The starting design is an antibody Fv directed at a putative TPR-repeat-containing protein from Prevotellaceae.

Target: MKRNEERIAQLETELSVSNEKLTEIRKSLMRNEAEMLAKQNEHMLFKEKHRELLIADLADTDVYKLYYTPNAVPSSADYHRLVEALNKAYNNFTKRLKEFYPDINDNEVWICCMVKAGLSSKEICNISPYSYSSLGMAKSRLYFKMFQKKGGAKDLDHFIKEL

Starting design: VH: EVQLLESGGGLVQPGGSLRLSCAASGFTISDADMGWVRQAPGKGLEWVSSIKDIIGNIYYADSVKGRFTISRDNSKNTLYLQMNSLRAEDTAVYYCAKADPDIDSPAFAYWGQGTLVTVSS VL: DIQMTQSPSSLSASVGDRVTITCRASQYFFSFFNWYQQKPGKAPKLLIYSETNLQSGVPSRFSGSGSGTDFTLTISSLQPEDFATYYCQQTRAGYLTFGQGTKVEIK

Predicted starting complex, target first:
Amino acid sequence: MKRNEERIAQLETELSVSNEKLTEIRKSLMRNEAEMLAKQNEHMLFKEKHRELLIADLADTDVYKLYYTPNAVPSSADYHRLVEALNKAYNNFTKRLKEFYPDINDNEVWICCMVKAGLSSKEICNISPYSYSSLGMAKSRLYFKMFQKKGGAKDLDHFIKEL
Amino acid sequence: EVQLLESGGGLVQPGGSLRLSCAASGFTISDADMGWVRQAPGKGLEWVSSIKDIIGNIYYADSVKGRFTISRDNSKNTLYLQMNSLRAEDTAVYYCAKADPDIDSPAFAYWGQGTLVTVSS
Amino acid sequence: DIQMTQSPSSLSASVGDRVTITCRASQYFFSFFNWYQQKPGKAPKLLIYSETNLQSGVPSRFSGSGSGTDFTLTISSLQPEDFATYYCQQTRAGYLTFGQGTKVEIK
């Protein structure tokens, strides 16, 4: 009887120690999780600042200035330089665009690149064969092909700017 | 119904000036690309100048740049071509042309009947 | 500068023949290619826009094909009213260039 009471007390002590150890382990896991979230936030902030610097560098490129020059006539080489610059600044923009809509044609990719670069419809018309009306039609047709919904040129522009 | 009516052609001496008009009806002149295309007697078509729709950007062929001025008066719904320092090689029928805003191409779908400009002493 | 070369410069064909006119541009980049018909004493008429699209009211015997710098207008069965001069035209940026023309004569 006396020996059993001592064993019960010993087991109760071991359980208490074990529970305290479990509590410390739980606190350590919560701290590690908080540290991981903090590192993820730092990584996301770094990526955002890096992107902002790339976008600022894009604005200083010769190809970007060319596309904003009224009556410019971009070459095929200028187009490829624009695609390269956009893919660098916007996380492989043209690859992600083609993954979203694989049937996109080259003219439509060019329109999307100029929109992503920040050119207004007026500015696109300055350096392309499009009129304001024909560009609006081309954008609306592309939007319909992508989403199977009627939309305007503004709906395409919004999608492209957010992609 | 789209209609384009050119006027202002005639005989002029080398070095002279002439202004062509294109009266438009059935549409608002700033709603479509418009331009001038000329054809010398017995020759092919030659683009002269264009003005983009509401954008208003202006383009000239190298052969006329600095001598010709395209303009439009939206209140009169009329396109103009001011031709200065005229040369014998400017002798042609001048057509006014308009793109179709209902297609996704700036091709000239509508044409006037033309006005003859003769530059001769 | 862009140069547009049409072949042939003239041809004669019989009613019912298949006629092919080619156009070569010296340069191409995101351009529109168009085809026009012009009858003697008349204004030009748009036939084909953006390489392959048939303009409203144009007979289906007319078709356009090609890409890059090489383009073709085909008349599948020549009719007497197709006696005309045909022009290709390229728009690059805001600048337009016409070919020199191909005169089609009916035998």
């Amino acid at each position: 009887m006396k020996r059993n009471e001592e064993r019960i007390a010993q087991l109760e002590t071991e359980l208490s120690v074990s529970n305290e150890k479990l509590t410390e382990i739980r606190k350590s896991l919560m701290r590690n999780e908080a540290e991981m979230l903090a590192k993820q936030n730092e990584h996301m902030l770094f990526k955002e600042k890096h992107r902002e610097l790339l976008i600022a560098d894009l604005a200083d490129t010769d190809v970007y200035k060319l596309y904003y020059t009224p009556n410019a006539v971009p070459s095929s080489a200028d187009y490829h330089r624009l695609v390269e610059a956009l893919n660098k600044a916007y996380n492989n923009f043209t690859k992600r665009l083609k993954e979203f809509y694989p049937d996109i044609n080259d003219n439509e990719v060019w329109i999307c690149c100029m929109v992503k670069a920040g050119l207004s419809s007026k500015e696109i018309c300055n350096i392309s064969p499009y009129s304001y009306s024909s560009l609006g039609m081309a954008k609306s047709r592309l939007y319909f092909k992508m989403f199977q919904k009627k939309g305007g040129a503004k709906d395409l522009d919004h999608f492209i700017k957010e992609l | 119904e789209v209609q384009l009516l050119e006027s202002g052609g005639g005989l002029v001496q080398p070095g002279g000036s002439l202004r062509l008009s294109c009266a438009a009806s059935g549409f608002t002149i700033s709603d479509a690309d418009m331009g001038w295309v000329r054809q010398a007697p017995g020759k092919g078509l030659e683009w002269v100048s264009s003005i983009k729709d509401i954008i208003g950007n202006i383009y000239y062929a190298d052969s006329v740049k600095g001598r010709f001025t395209i303009s439009r008066d939206n209140s009169k719904n009329t396109l103009y071509l001011q031709m200065n320092s005229l040369r014998a090689e400017d002798t042609a029928v001048y057509y006014c042309a308009k793109a179709d805003p209902d297609i996704d191409s700036p091709a000239f779908a509508y044409w006037g009947q033309g006005t003859l400009v003769t530059v001769s002493s | 500068d862009i140069q547009m070369t049409q072949s042939p410069s003239s041809l004669s064909a019989s009613v019912g023949d298949r006629v092919t006119i080619t156009c070569r541009a010296s340069q191409y980049f995101f351009s529109f290619f168009n085809w026009y018909q012009q009858k003697p004493g008349k204004a030009p008429k748009l036939l084909i826009y953006s390489e392959t699209n048939l303009q409203s009211g144009v007979p289906s015997r007319f078709s356009g094909s090609g890409s890059g710098t090489d383009f073709t207008l085909t008349i599948s069965s020549l009719q007497p009213e197709d006696f005309a001069t045909y022009y290709c035209q390229q728009t690059r940026a805001g600048y337009l260039t016409f070919g020199q023309g191909t005169k089609v004569e009916i035998k």

Residues are numbered sequentially along each chain, not by an antibody scheme. All structures here are computed models, and every outcome is a prediction drawn from them rather than a measurement.

The Fv sits over the target's S128–S131 loop and nearby helices. Heavy-chain CDR-H2 lies along target K122–S133, while D104 of CDR-H3 forms a salt bridge with target R141. Light-chain F29 and F30 rest against target Y79 and W110, and CDR-L3 reaches target V73 and P129. The starting design is the current lead.

## Heavy-chain D53→W

D53→W, in CDR-H2, gives a large predicted loss. The aspartate lies against target Y132 and hydrogen-bonds to the backbone of Y132 and S133. With tryptophan, the model cannot place the Fv reliably, which suggests too little room for a bulky ring.

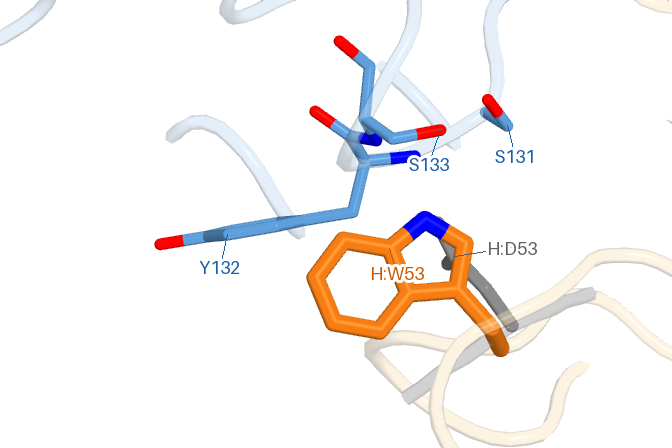
Heavy-chain D53→W, overlaid on the earlier pose, beside target S131, Y132 and S133, with the old side chain gray, the new one orange and target residues blue. Only one of the repeated predictions is pictured each time, with dashes for its possible hydrogen bonds; the text goes by what most predictions agree on, which may be fewer bonds.

## Heavy-chain D104→R

With D104→R in CDR-H3, the Fv is far less likely to bind, by the model. The aspartate pairs with target R141 and rests against M137 and A138. The mutant has no dependable pose, plausibly because arginine brings extra length and a positive charge that R141 repels.

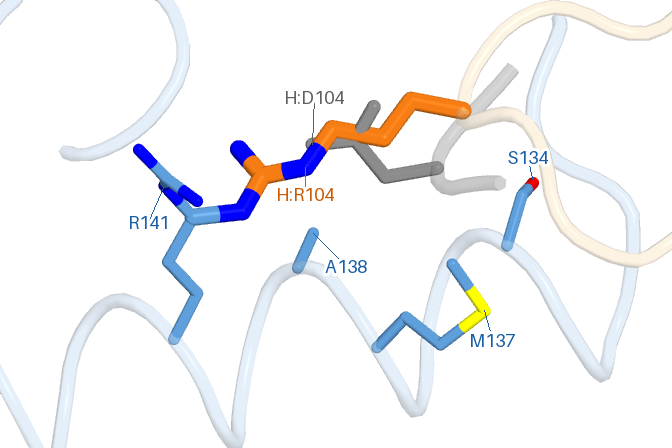
Heavy-chain D104→R with target S134, M137, A138 and R141.

## Heavy-chain D53→G

D53→G is predicted to be harmless, though no improvement. Glycine gives up the contacts with target Y132 and S133, while heavy-chain I55 picks up target N126. The aspartate's hydrogen bonds appear dispensable, so tryptophan's problem was probably its size.

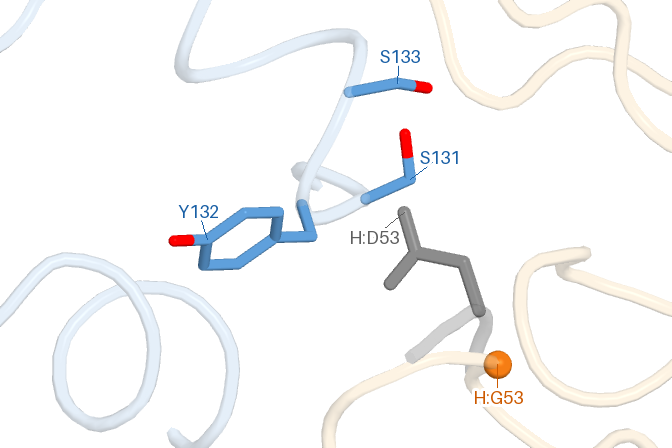
Heavy-chain D53→G with target S131, Y132 and S133.

## Light-chain G94→I

G94→I, in CDR-L3, makes little predicted difference. Glycine only grazes target S128, whereas isoleucine settles against N126. Heavy-chain K52, N57 and Y59 gain contacts, but K52 loses its hydrogen bond to target S128 and Y59 its bond to N71. These exchanges may cancel, and the current lead stays.

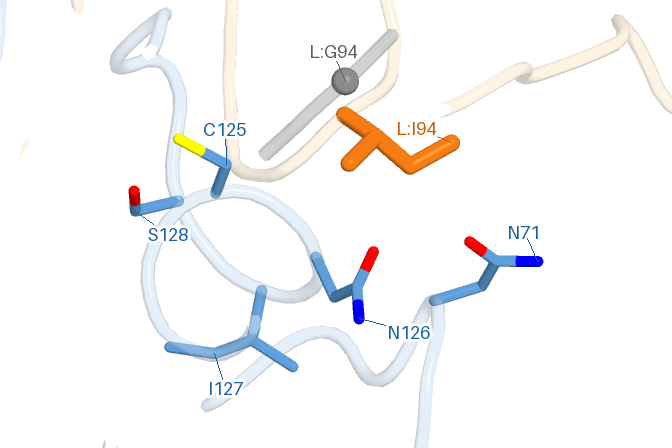
Light-chain G94→I with target N71 and C125 through S128.

## Light-chain A93→D

A93→D, also in CDR-L3, is predicted to be neutral and is not kept. Alanine rests on target V73, while aspartate merely brushes V73 and I127–P129, an uncharged patch offering no salt bridge. Heavy-chain D53 gains a hydrogen bond to target S131, but light-chain R92 loses V73 and heavy-chain Y59 loses its bond to N71.

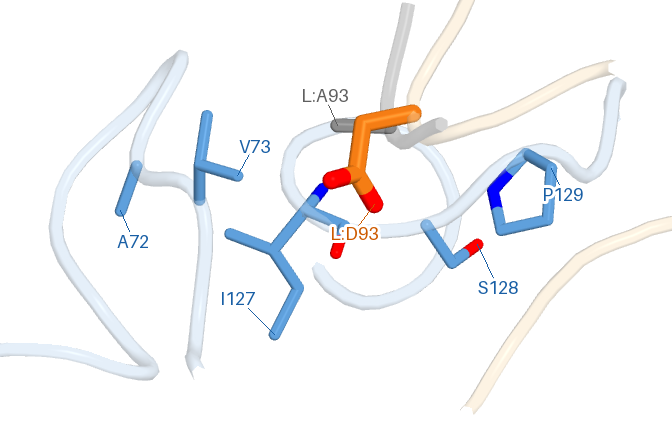
Light-chain A93→D with target A72, V73, I127, S128 and P129.

## Heavy-chain D102→Y and I103→L

Together, D102→Y and I103→L in CDR-H3 bring a predicted gain. D102 hardly reaches target M137, whereas Y102 hydrogen-bonds through its own backbone to R141. Position 103 stays in light contact. Heavy-chain P106 now meets target P129, and D53 bonds to S131. The loop may be seated better, though neither mutation can be credited alone. This mutant becomes the current lead.

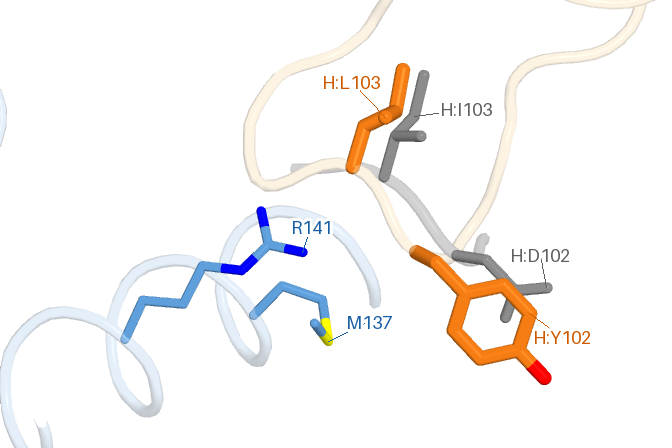
Heavy-chain D102→Y and I103→L with target M137 and R141.

## Heavy-chain D53→E and light-chain F32→S

Combining D53→E with F32→S in CDR-L1 is predicted to be very harmful. In the current lead, D53 hydrogen-bonds along target S131–S133, and F32 covers P129 and Y130. The mutant yields no trustworthy pose. A longer acid in a tight site, the loss of an aromatic surface, or both could be responsible.

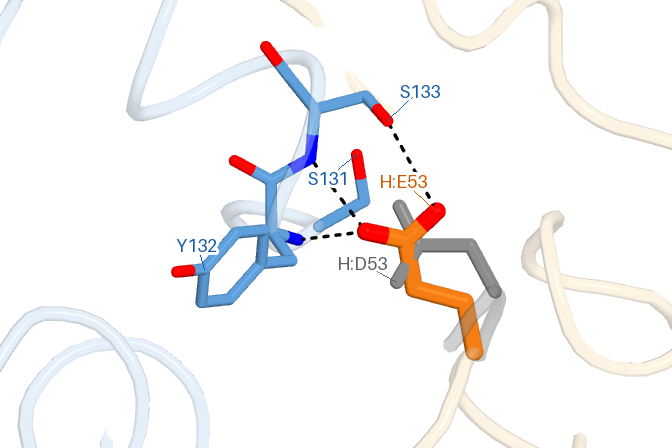
Heavy-chain D53→E with target S131, Y132 and S133.

## Heavy-chain I55→V and P101→T

I55→V in CDR-H2 with P101→T in CDR-H3 leaves the prediction about level, so neither is kept. Valine holds target K122 and Y132 but no longer reaches C125, and threonine skims S133 and M137 as proline did. Heavy-chain D53 loses its bond to S131, while Y59 and light-chain R92 gain contacts. A smaller nonpolar residue seems tolerable at 55, at least in this pairing.

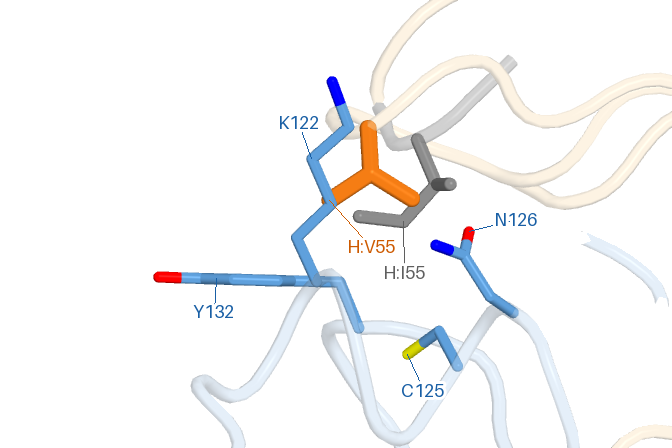
Heavy-chain I55→V with target K122, C125, N126 and Y132.

## Heavy-chain I55→T

I55→T makes binding less likely, by the model. Of isoleucine's partners, target K122, C125 and Y132, threonine retains only K122, and heavy-chain D53 again loses its bond to S131. Threonine is shaped like valine but carries a hydroxyl, so the comparison suggests that nonpolar contact with Y132 matters.

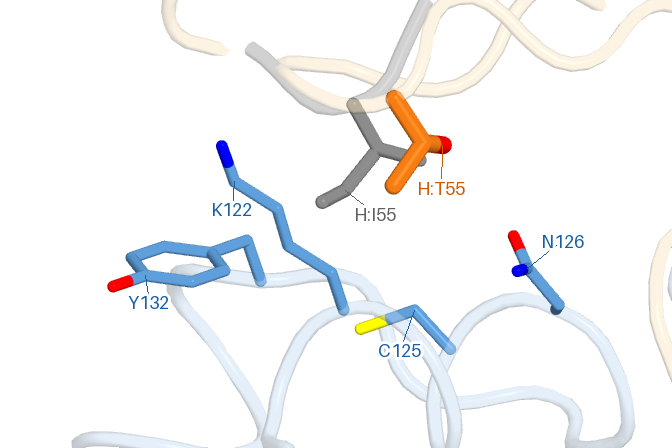
Heavy-chain I55→T with target K122, C125, N126 and Y132.

## Heavy-chain D53→E and light-chain F29→N

Pairing D53→E with F29→N in CDR-L1 produces a large predicted loss. Glutamate still bonds to target S133 but lets go of S131, and heavy-chain I55 comes off Y132. Asparagine trades phenylalanine's contact with target S75 for a hydrogen bond to S76. Both glutamate mutants fare badly, which casts suspicion on the longer side chain without isolating it.

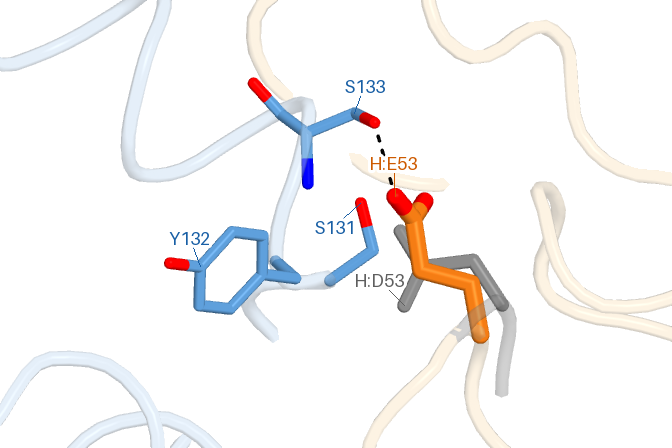
Heavy-chain D53→E with target S131, Y132 and S133.

## Heavy-chain D53→M

On its own, D53→M is predicted to be strongly harmful. Methionine keeps no lasting contact with target S131–S133, and heavy-chain D33 also slips off S131. Since glycine was tolerated earlier, missing hydrogen bonds are an unlikely full explanation. Even a flexible side chain seems too long here.

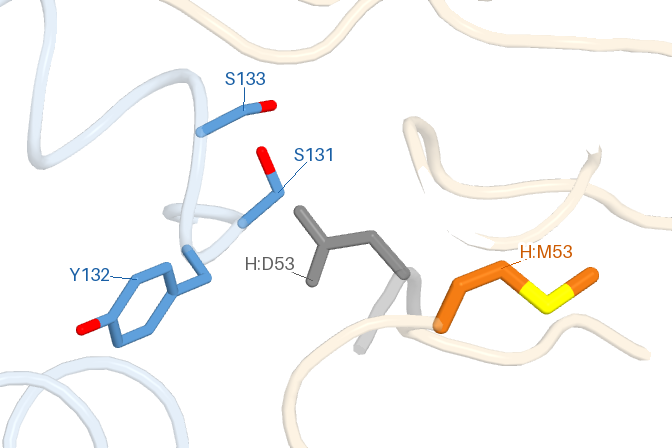
Heavy-chain D53→M with target S131, Y132 and S133.

## Heavy-chain D33→E and D53→R

A mutant carrying D33→E in CDR-H1 and D53→R is much less likely to bind, by the model. Both aspartates lie against target S131, and with both lengthened no convincing pose emerges. The result fits crowding at 53, although arginine's charge or the glutamate could contribute.

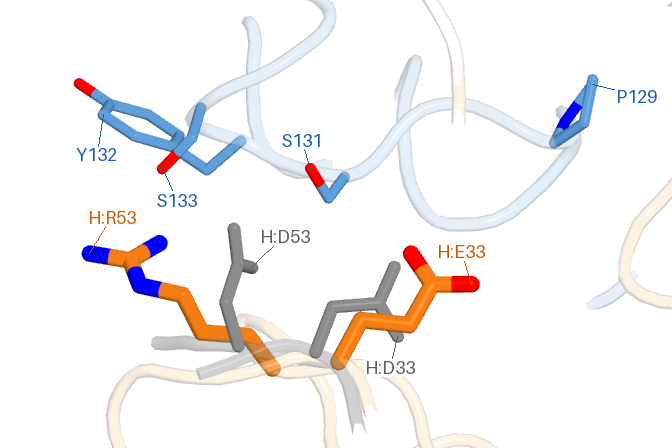
Heavy-chain D33→E and D53→R with target P129, S131, Y132 and S133.

## Heavy-chain P106→F

P106→F, in CDR-H3, comes with a steep predicted loss. Proline sits against target P129, which the larger phenylalanine scarcely touches. Heavy-chain D53 loses its hold on target S131 and the S133 backbone, despite new contacts from Y59 and light-chain A93. Proline's compact, rigid ring may help position the heavy chain.

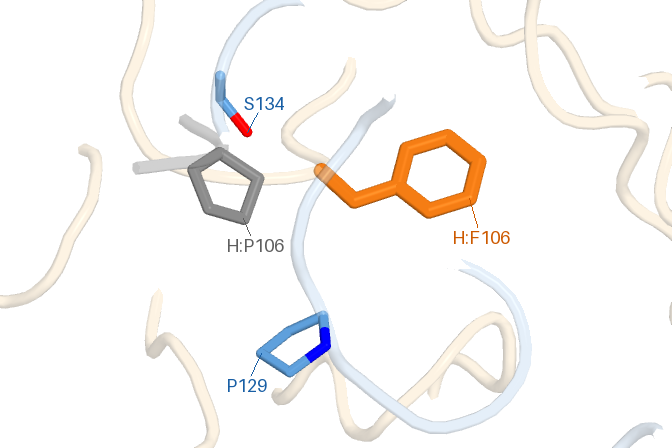
Heavy-chain P106→F with target P129 and S134.

## Light-chain A93→L

A93→L is predicted to be helpful. Where alanine rests on target V73, leucine extends to I127 and S128, although light-chain T91 loses P129. Aspartate brought no benefit here, so the gain plausibly comes from a larger nonpolar side chain against a partly hydrophobic patch. The mutation joins the current lead.

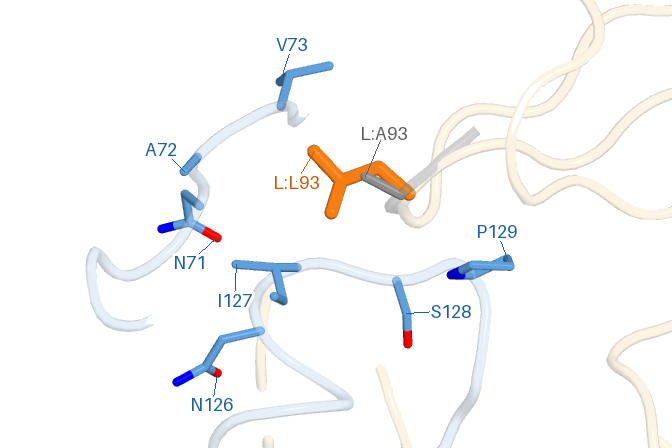
Light-chain A93→L with target N71–V73 and N126–P129.

## Light-chain F33→L

F33→L, in CDR-L1, makes the Fv more likely to bind, by the model. Neither residue touches the target consistently, so the effect is probably indirect, perhaps a resettling of the loop. Light-chain F30 gains contact with target D106, F32 with W110 and T91 with P129, while F29 leaves S76 and Y79. This mutant is now the current lead.

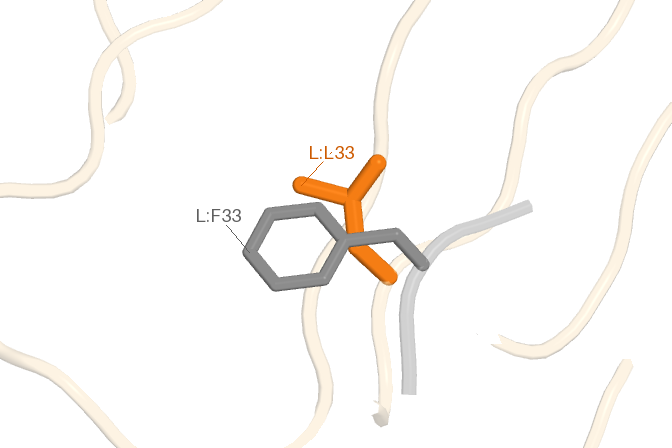
Light-chain F33→L, with no target residue near enough to draw.

## Light-chain S31→G

After S31→G in CDR-L1, the prediction is essentially unchanged. Serine's backbone hydrogen-bonds to target N107, which glycine only brushes. Light-chain Y28 also loses its bond to target D106, and F32 its contact with N107. The contacts do not explain why this costs so little, and serine stays.

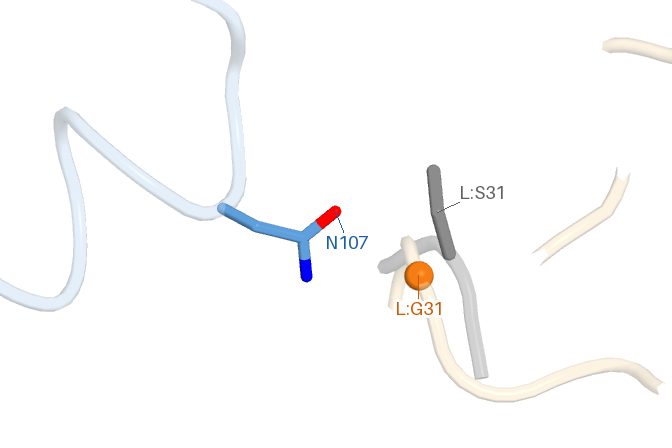
Light-chain S31→G with target N107.

## Heavy-chain Y59→I

Y59→I, in CDR-H2, is a large predicted loss. Tyrosine by now only grazes target N71 and C125, and isoleucine makes no lasting contact. Light-chain Y28 loses its bond to target D106. These modest changes do not account for the size of the loss, though the ring may support neighbouring loops.

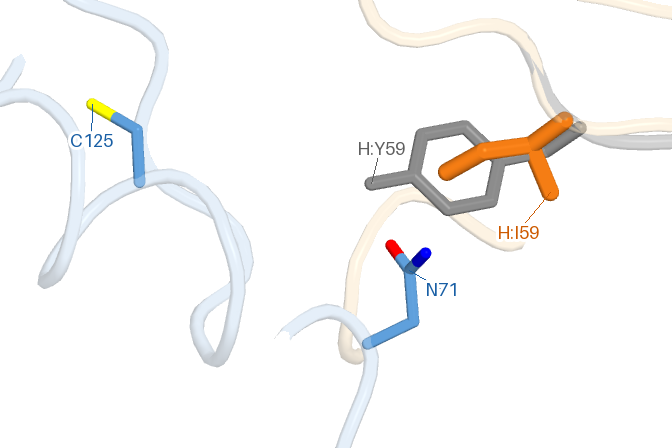
Heavy-chain Y59→I with target N71 and C125.

## The final design

The best design carries heavy-chain D102→Y and I103→L with light-chain F33→L and A93→L. By the model, it is far more likely to bind than the starting design, and its interface is predicted with confidence.

Final design: VH: EVQLLESGGGLVQPGGSLRLSCAASGFTISDADMGWVRQAPGKGLEWVSSIKDIIGNIYYADSVKGRFTISRDNSKNTLYLQMNSLRAEDTAVYYCAKADPYLDSPAFAYWGQGTLVTVSS VL: DIQMTQSPSSLSASVGDRVTITCRASQYFFSFLNWYQQKPGKAPKLLIYSETNLQSGVPSRFSGSGSGTDFTLTISSLQPEDFATYYCQQTRLGYLTFGQGTKVEIK

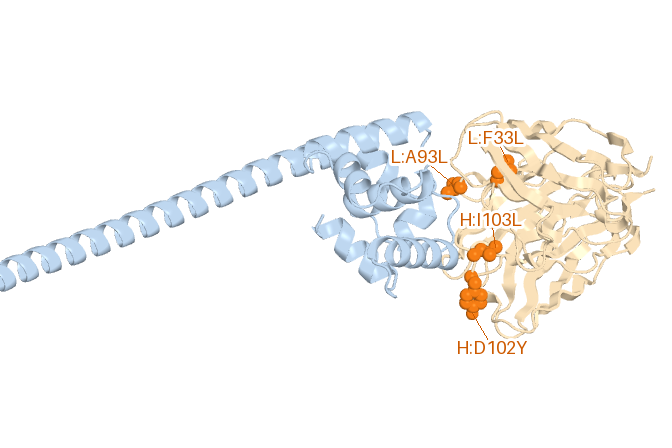
The whole final complex, with the target pale blue, the binder pale orange and side chains that differ from the start as orange spheres.

## What the target wants

On the heavy chain, the predictions favor a small residue at 53 beside target S131–S133, a nonpolar one at 55 against Y132, and aspartate at 104 facing R141. They also favor keeping P106 against target P129, retaining Y59, and taking Y102 and L103 as a pair. K52 and N57 add modelled hydrogen bonds along target C125–Y130, though neither was mutated.

On the light chain, they favor leucine at 93, which in the final model lies among target N71, V73, I127 and S128, and leucine at 33, away from direct contact. The aromatic F30 and F32 cover target N107 and W110, although neither was tested alone.

The changes to avoid, by the model, are on the heavy chain: anything larger than aspartate at 53, a polar residue such as threonine at 55, a positive charge at 104, a bulky ring at 106 and isoleucine at 59.